User: The target is the flagellar protein FlgN from Paenibacillus. What site does this minibinder occupy?

Target: MSLLQVTHAMGQLVELHEQFINVGEEKKQAIMSNDIGIITQCVAKEMQLVKKVNTVEEQRVNGVYSFLQEKGIRSQLNLTITEMTRLVFDPEERNQLVALQTTLYDRLTQLKELNAINKDLIEQSLTFIDYSMNLIINQPEDHMIYQDPSKQKLDIPNRSYFDSRA

Starting binder: MDSDDERRRERIERLIRVARRFLKILKEKDERMEKLREAFAARVSGNSGRSSEYKRLMKLAEEAQPLLKRAEREYKRLASQ

Co-folded model of the target and the binder:
Amino acid sequence: MSLLQVTHAMGQLVELHEQFINVGEEKKQAIMSNDIGIITQCVAKEMQLVKKVNTVEEQRVNGVYSFLQEKGIRSQLNLTITEMTRLVFDPEERNQLVALQTTLYDRLTQLKELNAINKDLIEQSLTFIDYSMNLIINQPEDHMIYQDPSKQKLDIPNRSYFDSRA
Amino acid sequence: MDSDDERRRERIERLIRVARRFLKILKEKDERMEKLREAFAARVSGNSGRSSEYKRLMKLAEEAQPLLKRAEREYKRLASQ
């Protein structure tokens, strides 16, 4: 009963993190297309998912506690999934727990990589916005931007030799 | 410069400032969300997690949501003028 509670919760955590990845992909597209409304919708979905993950994780922890009580182990510490695996001696049950752990970790790694991409895209957007703000505030004449061809030419990496080109 | 050009430039400047604020709030929220993911990943990989830091990060990430919605509304209002 309690081991099934743990493995059931882990299956739900896998599904929730797959949903996180899907939302993160949608957010990536929205950042690239500058769709502020879709970005806000993605944020709301992410916060709903975080709350669900927290609730399901509590269910997993409760299952671990019940498992320890069935084994006669009094513990106030929440065992990690790896630590619990060492206490499961049935090979089929242990293999299931290890497979769920491996799958969940894989989803978390995919999410880390996606979060890094979205962070980079947000930072690129901020850099562009700061540049655009500087042009509007500091430009008395519209033609100055288009009559400094070194700015366009030197947007290529490794510009180092004419600040007035910027 | 006539007054229509100046009003357009002021509107564009306000649009850019609101978009900048939105993206800064989003960036901070995403940093907190990544810390939440990292803490959970540590628990999955066999290390003990930290529950009090997790709750703090959750609260901070949740607080960004109404700020993002306000910035979104202001951006859309300015864009429709």

Model: Its two helices lie along a long, mostly helical surface of FlgN, with hydrophobic patches bordered by charged residues. Every structure and binding verdict here is a computed prediction, not a measurement.

User: The first step swaps R to A at position 37. Binder R37 touches target L111 and K112 and hydrogen-bonds to the L108 backbone. Is the variant a stronger binder?

Model: No, it is predicted to be weaker, so the start remains the running best. A37 has no lasting contact, and binder E34 loses its hydrogen bond to target N115. Arginine's reach probably outweighs the cost of sitting near the positive K112.

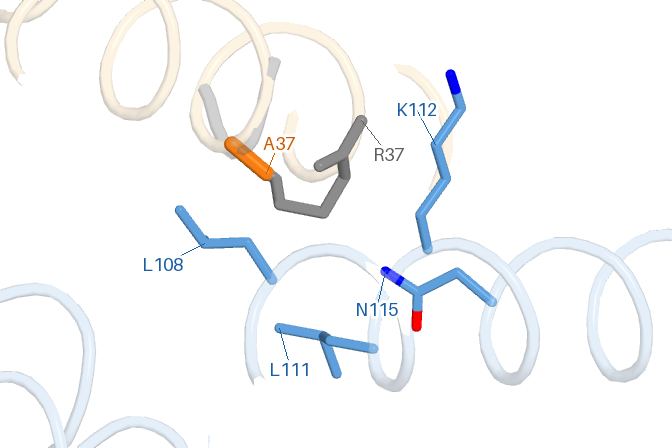
R to A at position 37 near target L108, L111 and K112, with the old side chain gray, the new one orange and target residues blue. In every panel, a dashed line is a polar contact in that particular model; the text counts only contacts that most of the models share.

User: Next come I to E at 16, F to N at 40, K to I at 69 and E to K at 72. On the target, I16 touches M133; F40 sits among L13, H17, E57, L104 and L108; K69 grazes T40; and E72 meets I36, G37 and T40. Briefly, the effect on binding?

Model: A large predicted impairment, so the swaps are dropped. The binder cannot be placed reliably, leaving its new contacts unknown. Making two hydrophobic contacts polar is a plausible cause, but no swap can be singled out.

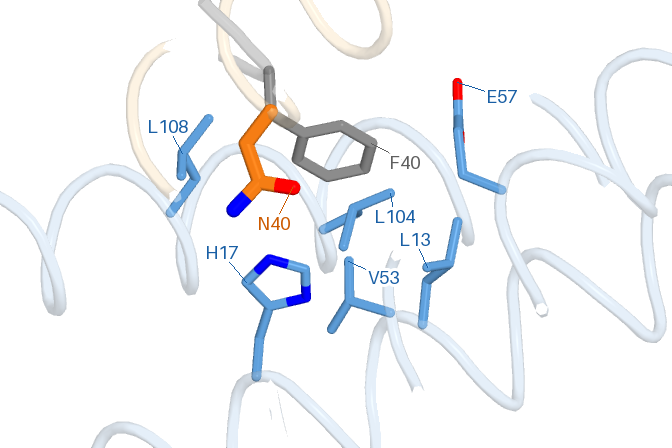
F to N at position 40, with target L13, H17, L104 and L108.

User: What is the expected outcome of V to L at position 44? The valine touches target I81, L104, Y105 and L108, and its backbone hydrogen-bonds to Q101.

Model: Probably improved binding, and this becomes the running best. L44 rests against target R60 and L104. The longer side chain may fit this spot better, though several contacts disappear, so contacts alone don't explain the gain.

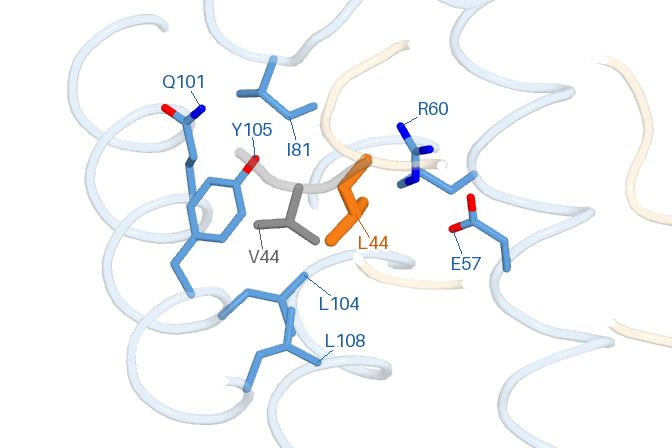
V to L at position 44, with target R60, I81, L104 and Y105.

User: Now E to L at 13, I to L at 16, K to F at 29 and S to G at 48. On the target, E13 grazes I136, I16 touches M133, and S48 grazes N78; K29 touches V43 and pairs with E46, close to the positive K27. Is binding tightened or loosened?

Model: Tightened, by the look of the prediction, and all four join the running best. Binder L13 covers target M133, I136 and I137, while L16 meets I129, S132 and M133. F29 lies on target V43, E46 and M47, and G48 has no stable partner. Better hydrophobic coverage may explain it, but the credit belongs to the group.

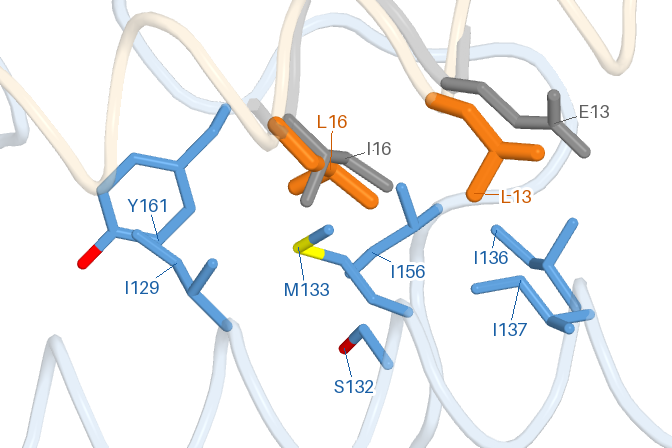
I to L at position 16 and E to L at 13, with target I129, M133, I136 and I137.

User: Take R to Y at 9, F to I at 22, L to F at 26 and E to P at 62. On the target, R9 contacts I136 and P140; F22 touches I36, I39 and F162; L26 touches I39 and I122; and E62 meets M47 and pairs with K51. Is this bad news for binding?

Model: Yes, very bad news in the prediction, and none is kept. Y9 reaches target I136 and Q139, I22 keeps only I36, F26 trades I122 for T40 and V43, and P62 loses contact. Proline may also disturb the second helix, although the causes can't be separated.

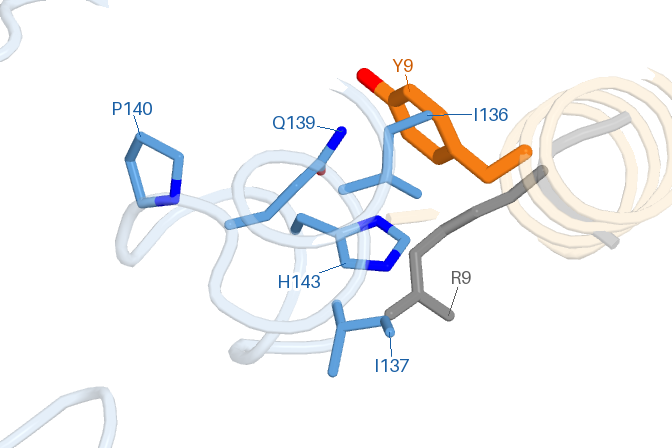
R to Y at position 9, with target I136, Q139 and P140.

User: This step has R to E at 37, A to L at 41, K to E at 55 and Y to Q at 75. On the target, R37 touches L111 and K112; A41 grazes L108; K55 meets N54 and pairs with E58; and Y75 touches I36 and F162, hydrogen-bonding to the Y161 and F162 backbone. Is it stronger than the running best?

Model: No, it is computed to be far weaker and is set aside. E37 hydrogen-bonds to target H17 and L41 touches Y105, but E55 loses contact and Q75 retains only I36. The lost salt bridge and aromatic contacts may together outweigh the additions.

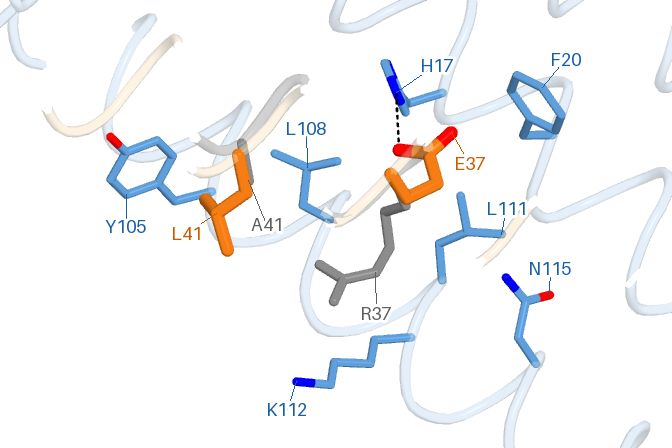
R to E at position 37 and A to L at 41, with target H17, Y105, L111 and K112.

User: Binder S45 just brushes target T80 and Y105. Briefly: S to Q at position 45, and binding?

Model: Essentially no predicted effect, so serine stays. Q45 leans on target Y105, but that contact apparently adds little.

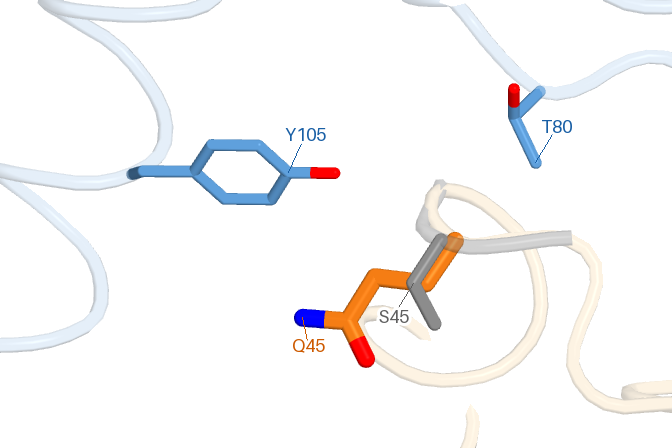
S to Q at position 45, with target T80 and Y105.

User: Binder Q65 rests on target M47. What is expected from Q to R at position 65?

Model: Probably unchanged binding, and the running best stands. R65 touches target A44 and M47 but approaches the positive K51. Extra contact and repulsion may cancel, or both may be minor.

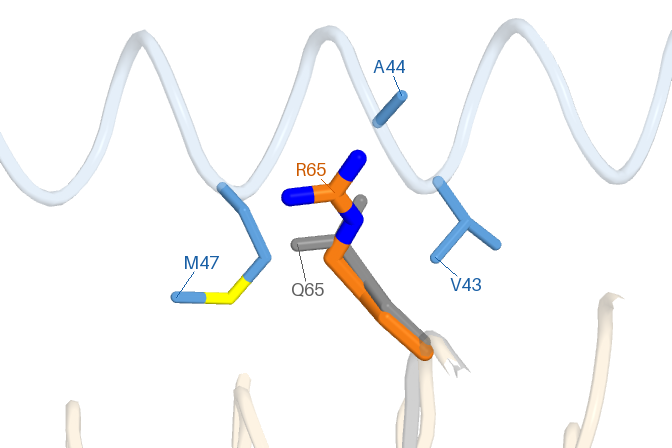
Q to R at position 65, with target V43, A44 and M47.

User: Consider L to F at 26, M to H at 33, R to Q at 37 and Q to E at 65. On the target, L26 touches I39 and I122; M33 touches F20, E46 and V50; R37 meets L111 and K112; and Q65 meets M47. Tightened or loosened?

Model: Greatly loosened, as modelled, so none carries forward. F26 again leaves target I122 for T40 and V43, H33 keeps only F20, Q37 keeps only L111, and E65 loses contact. Thinner packing across the middle of the site is a likely combined cause.

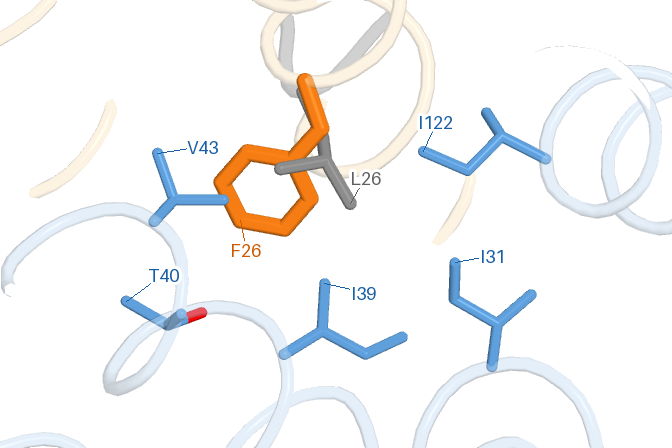
L to F at position 26, with target I39, T40, V43 and I122.

User: Is Q to A at position 65, shortening the side chain that touches target M47, bad news?

Model: Neither good nor bad, by prediction, and glutamine stays. A65 only skims target V43 and M47. With arginine also tolerated, this position seems to contribute little.

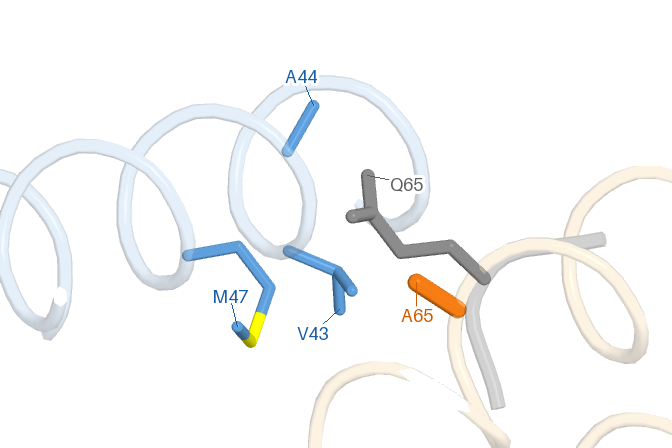
Q to A at position 65, with target V43, A44 and M47.

User: Binder L57 has no consistent target contact. Does L to M at position 57 make a stronger binder?

Model: No, it is predicted to be equivalent and isn't adopted. M57 doesn't engage the target either, which probably explains it.

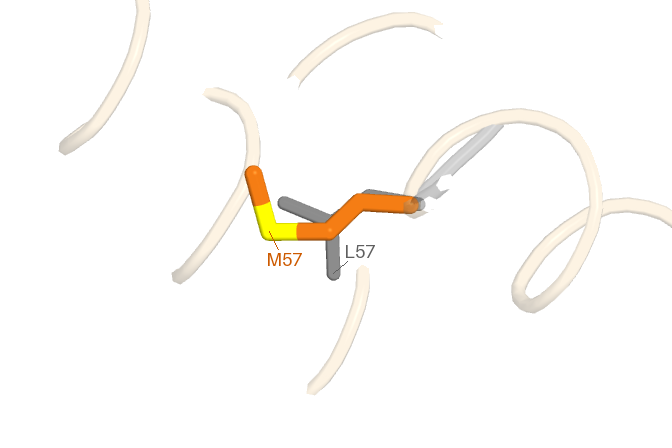
L to M at position 57, with no target residue near enough to draw.

User: Binder K27 lies against target E123 in a salt bridge. Briefly: K to L at position 27, and binding?

Model: The swap is predicted to impair it, so lysine stays. L27 touches target K119, I122 and E123 but cannot pair with a charge. The salt bridge seems worth more than the added packing.

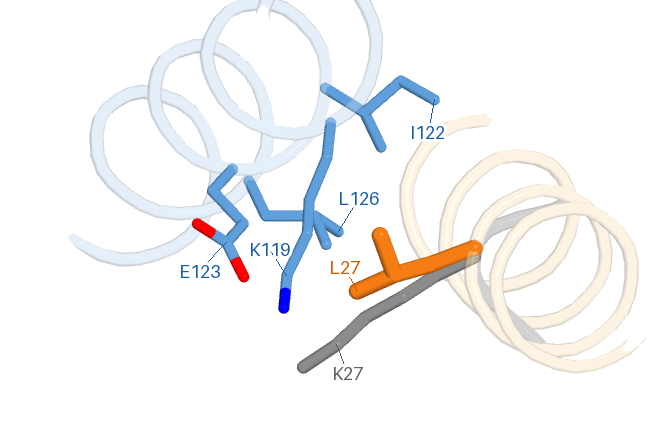
K to L at position 27, with target K119, I122 and E123.

User: Now F to L at 22, F to A at 40, R to L at 43 and M to R at 58. On the target, F22 touches I36, I39 and F162; F40 sits among L13, H17, V53, E57, L104 and L108; R43 pairs with E57; and M58 touches V50, K51 and N54. What is the expected outcome?

Model: Probably much diminished binding, and the running best holds. L22 keeps only target I36, L43 just brushes E57, R60 and T80, and A40 and R58 have no lasting contacts. Emptying the pocket around binder position 40 plausibly hurts, but its share is unknown.

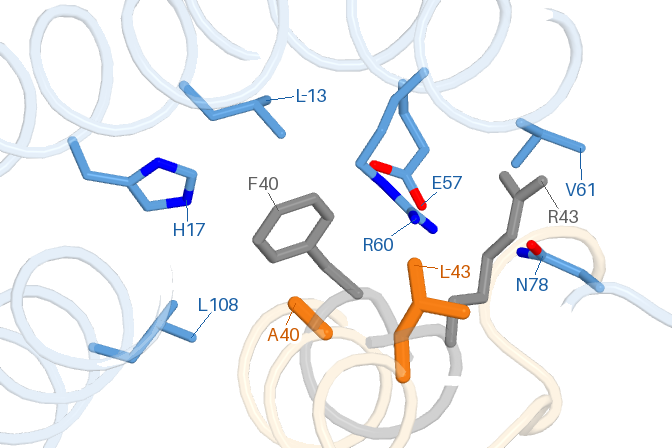
F to A at position 40 and R to L at 43, with target L13, H17, E57, R60 and L108.

User: Binder I12 touches target I156. With I to E at position 12, is binding tightened or loosened?

Model: Seemingly neither in the prediction, and isoleucine stays. E12 only grazes target I136, I156 and R159, suggesting that the original loop contact is dispensable.

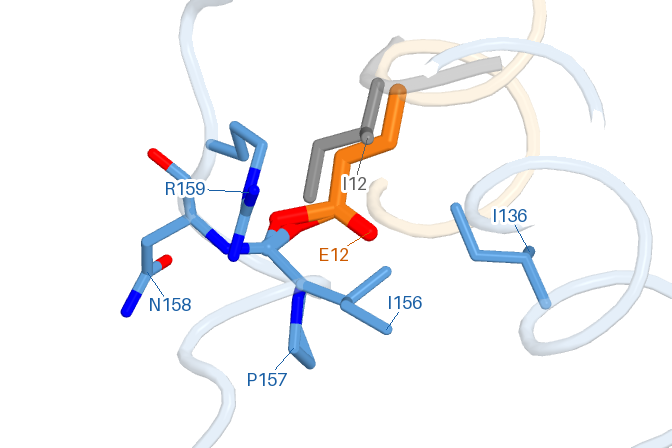
I to E at position 12, with target I136, I156 and R159.

User: Take L to M at 44, E to P at 72, Y to D at 75 and A to L at 79. On the target, L44 touches R60, L104 and Y105; E72 touches I36 and hydrogen-bonds to T40; Y75 engages I36, Y161 and F162; and A79 grazes S164. Is this bad news?

Model: Yes, predicted binding is far weaker, and the swaps are discarded. The binder shifts, with M44 meeting target R60, I81 and L104 while the other three make no stable contact. Proline and the loss of tyrosine may unseat the end of the second helix, though neither is tested alone.

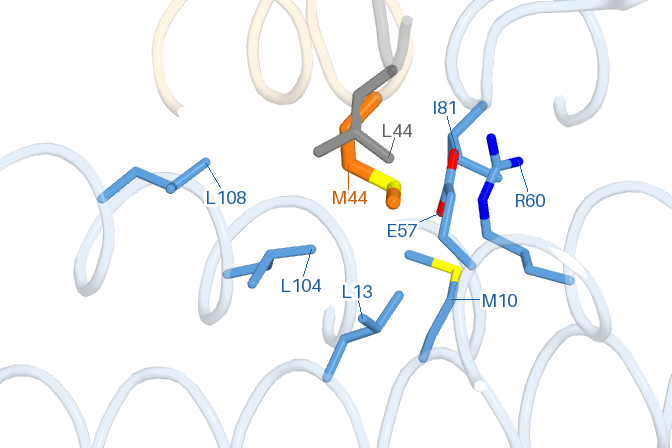
L to M at position 44, with target R60, I81 and L104.

User: Which design is best overall, and what does this target want?

Model: The best carries V to L at 44, E to L at 13, I to L at 16, K to F at 29 and S to G at 48. It is predicted to bind far better than the start, with a confidently modelled interface.

Final binder: MDSDDERRRERILRLLRVARRFLKILKEFDERMEKLREAFAARLSGNGGRSSEYKRLMKLAEEAQPLLKRAEREYKRLASQ

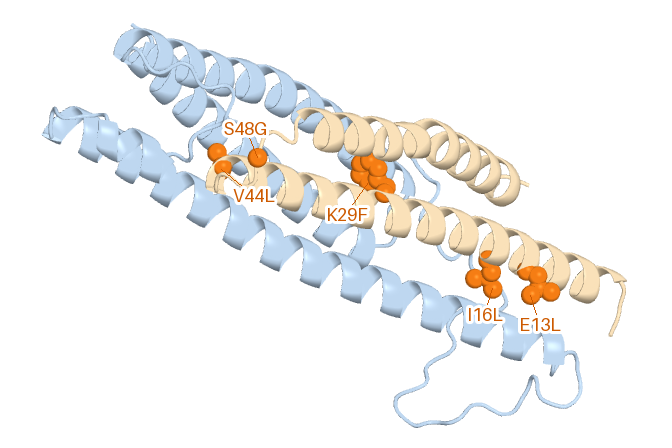
The final complex, with the target pale blue, the binder pale orange and changed side chains as orange spheres.

The predictions favor leucine over valine at binder position 44, a long arginine at 37, and lysine at 27 facing target E123, each supported by a single swap. Grouped swaps suggest leucines at binder 13 and 16 around target M133, aromatics at 22, 29, 40 and 75, leucine at 26, and methionines at 33 and 58. They also point to keeping binder R43, K55 and E62 opposite target E57, E58 and K51.

Binder positions 12, 45, 57 and 65 tolerate the single swaps tried. The predictions argue against shrinking the central hydrophobic contacts or making them polar, putting proline in the second helix, and trading the salt bridge with target E123 for more packing.